Side-chain swaps in a minibinder against the Bacillales pathogenicity locus protein

Target sequence (Bacillales pathogenicity locus protein, possibly a single domain): MSTPKLPLTDDERKHLRHAKVKLIDLKNCSVHELCLIMHVPQERAALLRALALFQNVPSIGPSLAQNLYELGFHSLEQIKSSGESGAQLVERLERLHGVWMDPCVEDVMRLAVHHANHSGSDKQWWDFTTERKQYRAEHGYPVDRPGKAWHE

Starting binder sequence (89 residues): QPIDEEQLSNVLWVLKNGNLESLMHLVKQLGSRVADILRALLKTGKLDVKAAKQLQKFVKEYRDKLSKEFIKEVEKVIKKFKEKYGVSF

Folding the sequences together gives this model.
């Protein structure tokens, strides 16, 4: 379990230090508490808390945590209640950014759905690669999938 | 010697956004092709300082689990990166 990487401003870091809130414990504060502690609007506190929560999941780093937030998720509970599959999540992400993502991004989305439904699992993104390859061999990608690569 | 675009994307993505365990997983899957891909990424300008630092950390931490030949090839890529961009780390 590692400390989350968060895009904190200097003032936000200072306020967290004054309140004696460690970055690893930020996820344990409510959004309201974080607003008060860091002197930030509710949306900023919600973003930082969500990024910290998601980075607690194996294989999910800062970039994927940001992607999950962009899809509208603030917690694994919301991912679970959405009923969306990992395939649906990556397809939404590709439409949002206008690029096709690396195939392991879908593996990580499948991982996120798995951990939302099975707390305490030790699975990693590569545990979903076979499932993803089989799914895409059978069903392909949406006809309107972006043609531009994420690395262009 | 064709480079598989999916494999190139995979190595680059994990190098930029993944962790060292993910890199080791790719090395187990692709073997020496990882070195070929790294050379292609360097040649096309897709490696940045963050990626190069991640590679250096990887060969240091996984030295006992990687072949000497692979380590040598990755160290060559890191050296060429430093020379190309005039940086040290």
């Amino acid at each position: 379990m590692s400390t989350p990487k968060l895009p904190l401003t200097d003032d936000e870091r200072k306020h967290l230090r004054h309140a004696k809130v460690k970055l690893i414990d930020l996820k344990n504060c409510s959004v309201h508490e974080l607003c008060l502690i860091m002197h930030v609007p509710q949306e900023r506190a919600a973003l930082l808390r969500a990024l910290a929560l998601f980075q607690n999941v194996p294989s999910i780093g800062p970039s994927l945590a940001q992607n999950l937030y962009e899809l509208g998720f603030h917690s694994l509970e919301q991912i679970k209640s959405s009923g969306e599959s990992g395939a649906q999540l990556v397809e939404r992400l590709e439409r949002l950014h206008g690029v096709w993502m690396d195939p392991c991004v879908e593996d990580v989305m499948r991982l996120a759905v798995h951990h939302a439904n099975h707390s305490g699992s030790d699975k990693q993104w590569w545990d979903f690669t076979t499932e993803r390859k089989q799914y895409r061999a059978e069903h392909g990608y949406p006809v309107d999938r972006p043609g531009k690569a994420w690395h262009e | 010697q064709p480079i598989d675009e999916e494999q190139l994307s995979n190595v680059l993505w994990v190098l930029k956004n993944g962790n060292l365990e993910s890199l080791m997983h790719l090395v187990k899957q692709l073997g020496s092709r990882v070195a070929d891909i790294l050379r292609a990424l360097l040649k096309t300008g897709k490696l940045d300082v963050k990626a190069a630092k991640q590679l250096q950390k990887f060969v240091k931490e996984y030295r006992d689990k990687l072949s000497k030949e692979f380590i040598k090839e990755v160290e060559k890529v890191i050296k060429k990166f430093k020379e190309k961009y005039g940086v040290s780390f």

The target site comprised helical residues P62–L64, P103–V105, W125, W126 and R132, and loop residues K5, S59–G61, D102, Q124, W150 and H151. The starting binder met it mainly through helices 1 and 2. All structures were modeled, and every binding effect is a prediction rather than a measurement. Each mutant was built on and compared with the current lead, initially the starting design. Residues below belong to the binder unless assigned to the target.

N17D+A35P was predicted to be beneficial and became the current lead. In helix 1, N17 had hydrogen-bonded to target S63, whereas D17 bonded to the backbone of target S63 and L64 and lay against target G61. Backbone NH groups near the start of a helix suit a carboxylate, which probably explains the gain. Position 35 in helix 3 stayed clear of the target, although neither swap was tested alone.

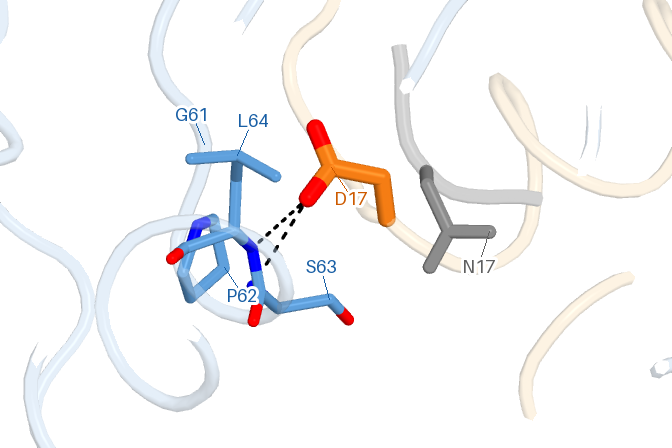
N17D beside target G61–L64, with the old side chain gray, the new one orange and target residues blue. Each close-up shows one of several predicted models, with close polar atoms joined by dashes; the discussion ignores those that don't recur across predictions.

K16Q+D17I ranked worse. Q16 rested on target W150 as K16 had, but I17 only grazed target L64. Isoleucine's side chain cannot accept hydrogen bonds, so the lost backbone bonds were the likely cost.

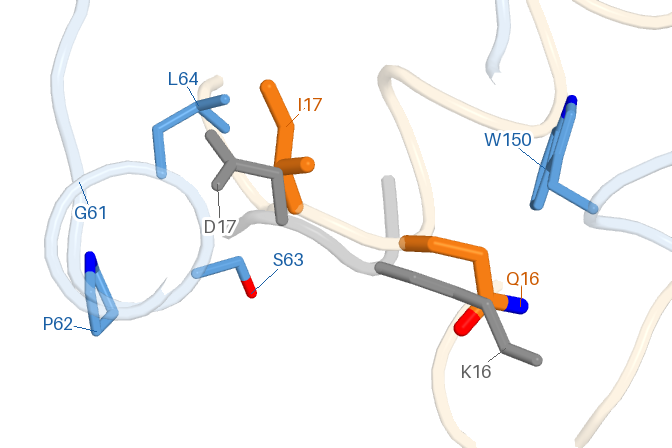
D17I and K16Q with target G61–L64 and W150.

E21I+H25N was predicted to bind far worse. In helix 2, I21 gained contact with target W126, but N25 touched only that tryptophan, where H25 had also covered target W125. D17 also lost part of its hold. The histidine ring may suit these aromatic faces better than a small amide.

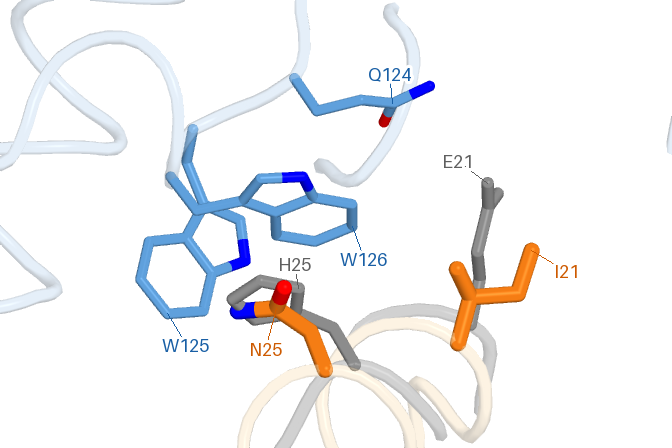
H25N and E21I near target Q124, W125 and W126.

E5P+N19D+E21Q+K50R was predicted to be deleterious. Q21 reached target W126, while P5 and R50 made no lasting contact. The loop swap N19D gave up contact with target S59, and D17 lost its bonds to the target backbone, perhaps disturbed by a second negative charge nearby.

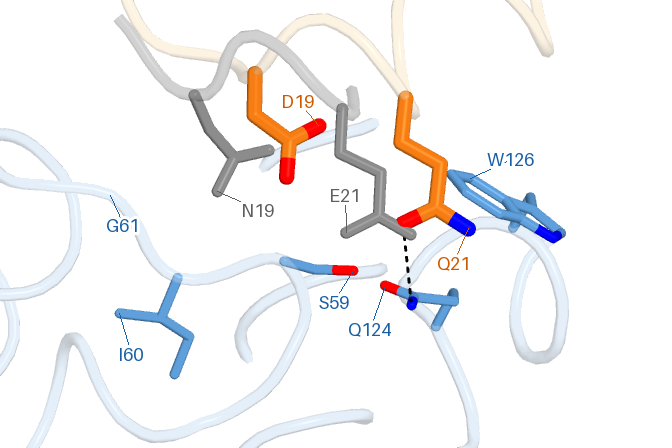
E21Q and N19D near target S59–G61, Q124 and W126.

S9N+D17S+H25Q+K57P ranked far worse. The complex could not be modeled reliably, so the new contacts were unknown. The swaps replaced S9, which had bonded to target D102 and W150, along with D17 and H25, and put a proline into helix 4. Any of these could have contributed.

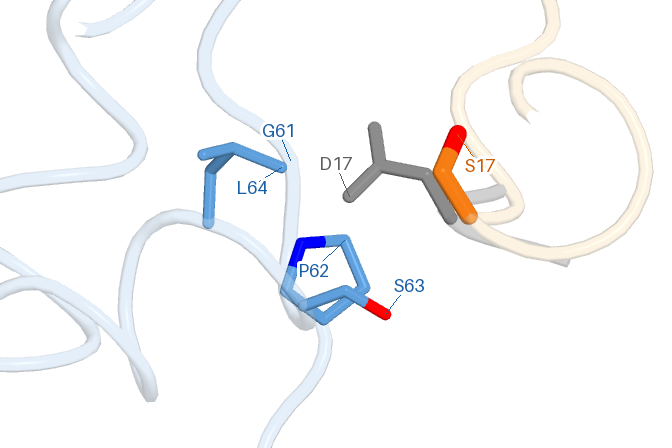
D17S with target G61–L64.

N10T was predicted to bind better and was carried forward. This helix 1 position kept its backbone and side-chain hydrogen bonds to target D102 and added contact with target C104. Threonine offers a hydroxyl for the carboxylate and a methyl for the cysteine, a plausible reason for the gain.

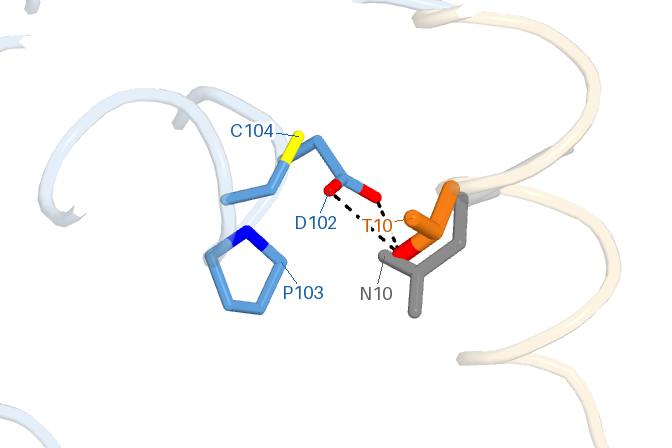
N10T beside target D102, P103 and C104.

Q7E+W13M+L30Y+D48S ranked better, and all four swaps entered the current lead. Only position 13 contacted the target. M13 kept target D102, V105 and W150 but released target L64 and C104. Meanwhile, D17 settled against target L64 and bonded to the backbone of target G61, and the K16 backbone bonded to target S63. The slimmer methionine may have let helix 1 seat more closely, although its effect was not isolated.

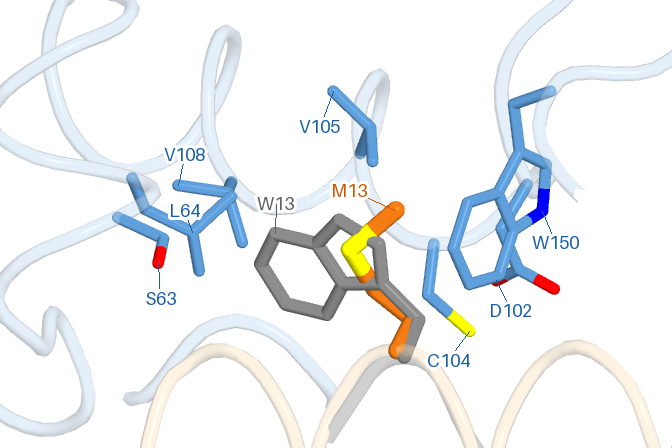
W13M among target L64, D102, C104, V105 and W150.

T10P+K16Y+D17S+L20I was predicted to be strongly deleterious. Y16 gained contacts, including a hydrogen bond to target N67, and I20 stayed off the interface. However, P10, lacking both NH and hydroxyl, lost the bonds to target D102, S17 only skimmed target G61–L64, and the S9 bonds vanished. These polar losses apparently outweighed the added aromatic contact.

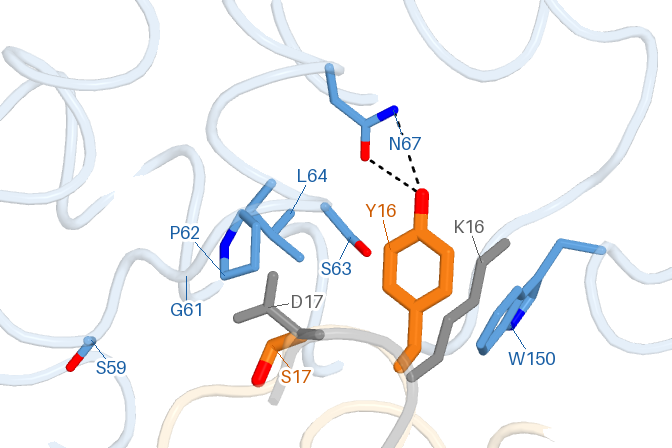
D17S and K16Y near target G61–L64, N67 and W150.

E6K was predicted to be neutral and was not kept. In the current lead, E6 of helix 1 only brushed target D102, P103 and R132, and K6 was similarly peripheral. Tolerance of the charge reversal suggested that the starting design's salt bridge to target R132 was dispensable.

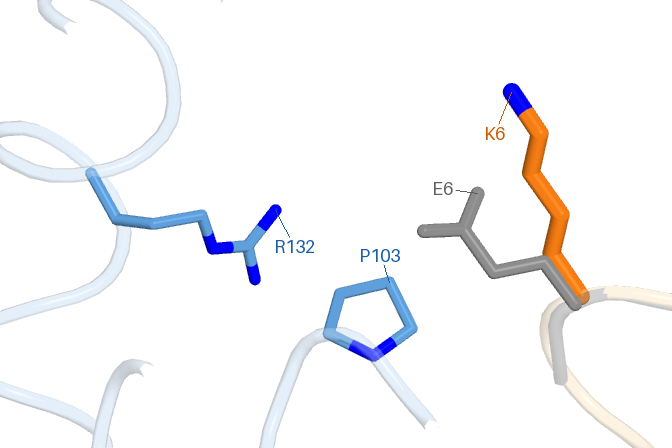
E6K near target P103 and R132.

S32D+I71V ranked about the same, leaving the current lead unchanged. These positions, in helices 3 and 5, lay away from the target before and after the swaps.

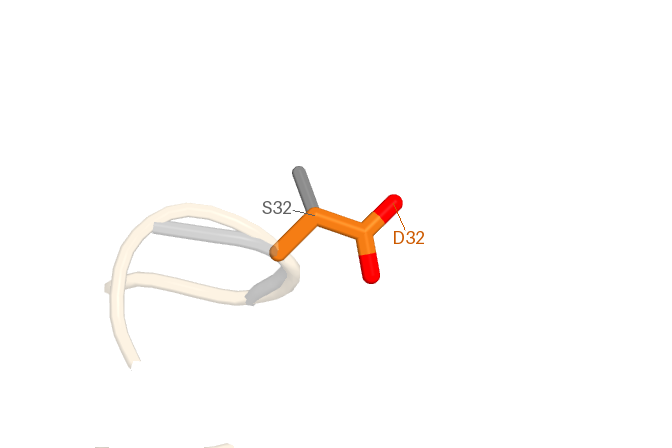
S32D, with no target residue close enough to draw.

N19P+E21K+H25R+K46E was predicted to bind far worse. No dependable binding geometry emerged. N19 had touched target S59 and H25 the target tryptophans W125 and W126, while E21 and K46 had been marginal. A stiffened loop or the altered charges might have been responsible.

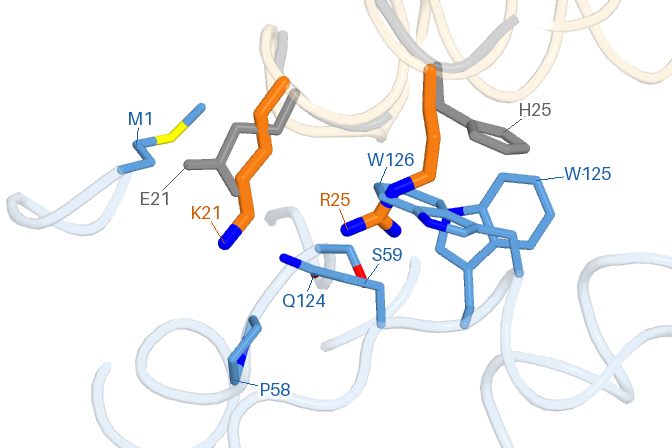
H25R and E21K, laid onto the earlier design's pose, near target S59 and Q124–W126.

T10I+M13I+E21M+S22M also ranked far worse. Its placement on the target was too uncertain to read contacts from. The swaps removed the hydroxyls of T10, a partner of target D102, and S22, which had bonded to target W125 and the target S59 backbone. Larger nonpolar groups probably fitted these polar spots poorly.

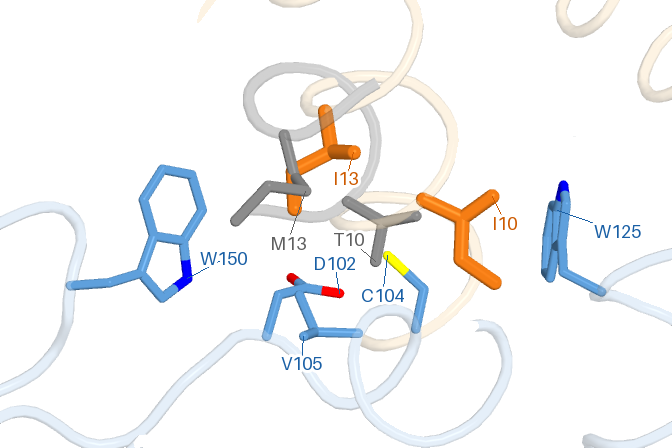
M13I and T10I with target D102, C104, V105, W125 and W150.

For K46M, the predicted effect was neutral, and the swap was not retained. The loop methionine leaned on target H151, which the lysine had scarcely reached, but this contact brought no evident benefit.

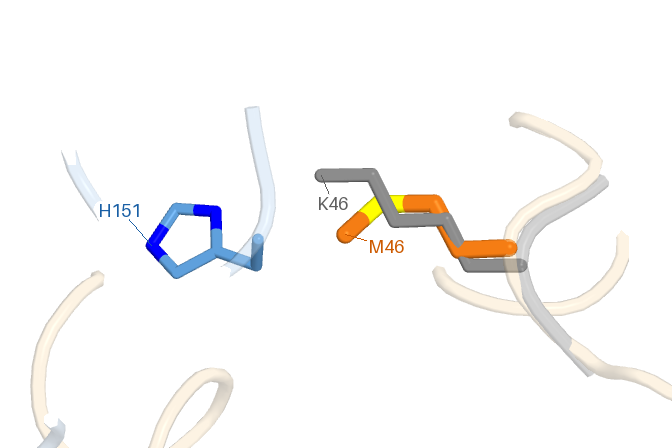
K46M beside target H151.

M13W+D17N+N19G+H25Y was predicted to bind worse. W13 regained target L64 and C104, and Y25 preserved contact with target W125 and W126. However, N17 traded the backbone bonds for a bond to target S63, G19 lost target S59, and bonds from K16, G18 and S22 disappeared. Broader contact at position 13 seemingly could not offset the thinner polar network.

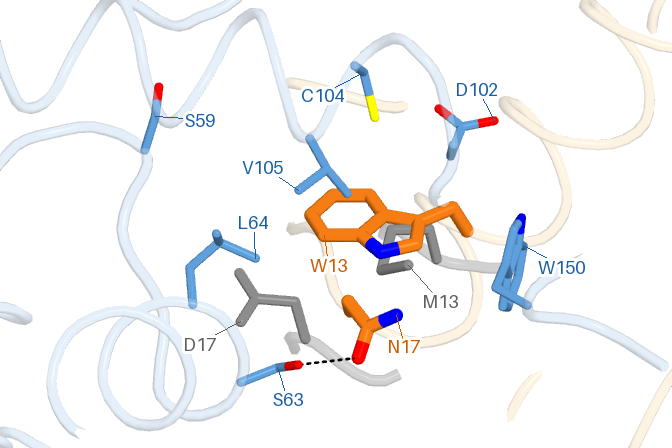
M13W and D17N near target S63, L64, D102, C104, V105 and W150.

S9R ranked far worse. The serine in helix 1 had hydrogen-bonded to target D102 and W150, whereas arginine lost both bonds and lay against target W100 and H151. Despite its positive charge, it formed no salt bridge with the aspartate, suggesting that this spot needed a short polar group.

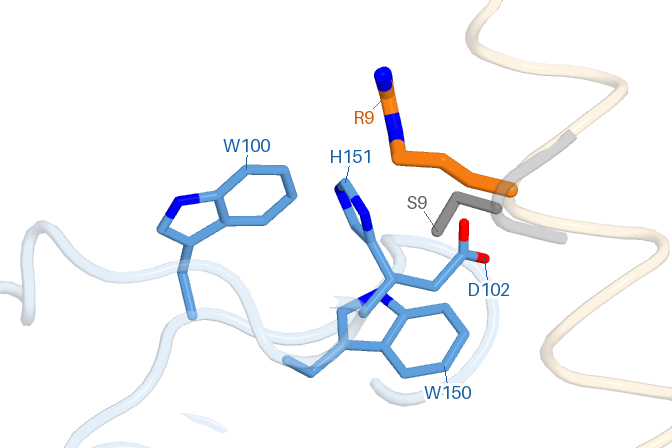
S9R among target W100, D102, W150 and H151.

E6Y+V14A was predicted to be deleterious. Y6 gained contact with target W100 and P103, while A14, also in helix 1, lost the valine's faint touch on target W125. S22 lost its bond to the target S59 backbone. The contacts did not clearly explain the decline.

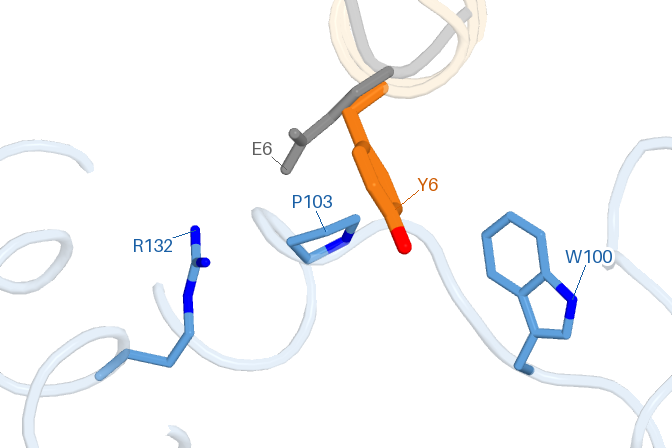
E6Y near target W100, P103 and R132.

M13A+K16R+D17E+N19D was predicted to bind far worse. A13 no longer reached target V105, R16 lost the backbone bond to target S63, and D19 drew back from target S59. E17 still bonded to the backbone of target G61 and S63 but missed target L64. The longer acid may have fitted less well, and alanine probably left the nonpolar patch underfilled.

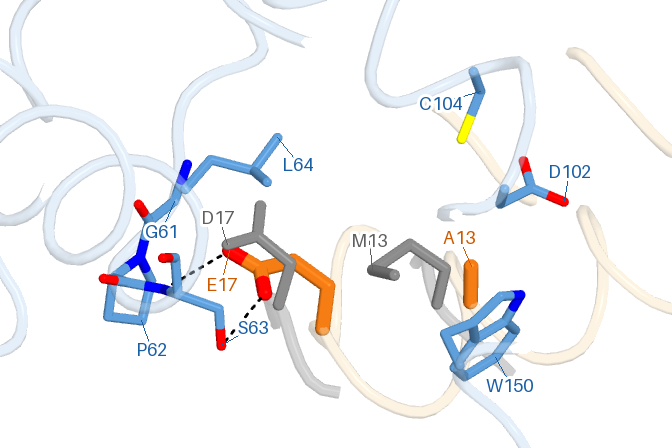
D17E and M13A near target G61–L64, D102, C104 and W150.

M13Y+K16R+D17N+L20D ranked worse. Y13 covered the same target residues as tryptophan had, R16 rested on target W150, and D20 stayed off the interface. N17 again lacked the bonds to the target backbone, and G18, N19 and S22 lost contacts. As before, an aromatic residue at 13 paired with asparagine at 17 appeared to loosen this edge of the interface.

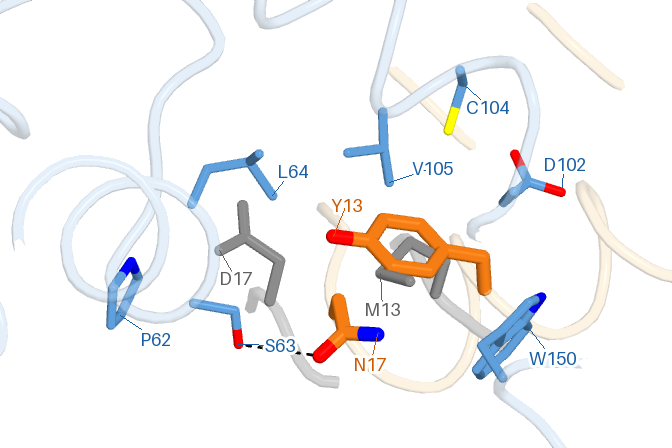
M13Y and D17N near target P62–L64, D102, C104, V105 and W150.

The best design overall carried Q7E+N10T+W13M+N17D+L30Y+A35P+D48S. It ranked far better than the starting design, and its interface was predicted with confidence.

Final binder sequence: QPIDEEELSTVLMVLKDGNLESLMHLVKQYGSRVPDILRALLKTGKLSVKAAKQLQKFVKEYRDKLSKEFIKEVEKVIKKFKEKYGVSF

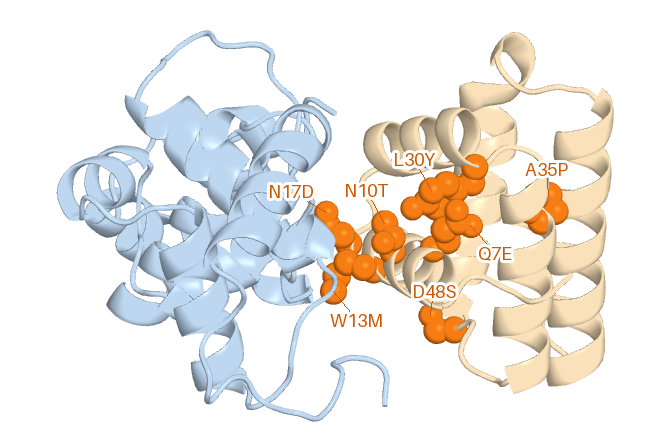
The final complex, with the target pale blue, the binder pale orange and side chains that differ from the start shown as orange spheres.

Overall, the predictions favored compact polar side chains at the main anchors: serine at 9 for target D102 and W150, threonine at 10 for target D102 and C104, and aspartate at 17 for the backbone of target G61, S63 and L64. They also favored a flexible nonpolar methionine at 13 against target V105 and W150, and keeping N19, S22 and H25 facing target S59, W125 and W126. Only the preferences at 9 and 10 rested on single swaps, and the others were inferred from combined mutants. Lysine at 6 and methionine at 46 were tolerated without gain. The predictions argued against arginine at 9, replacing D17, removing the hydroxyls at 10 and 22, and adding bulk at the expense of these hydrogen bonds.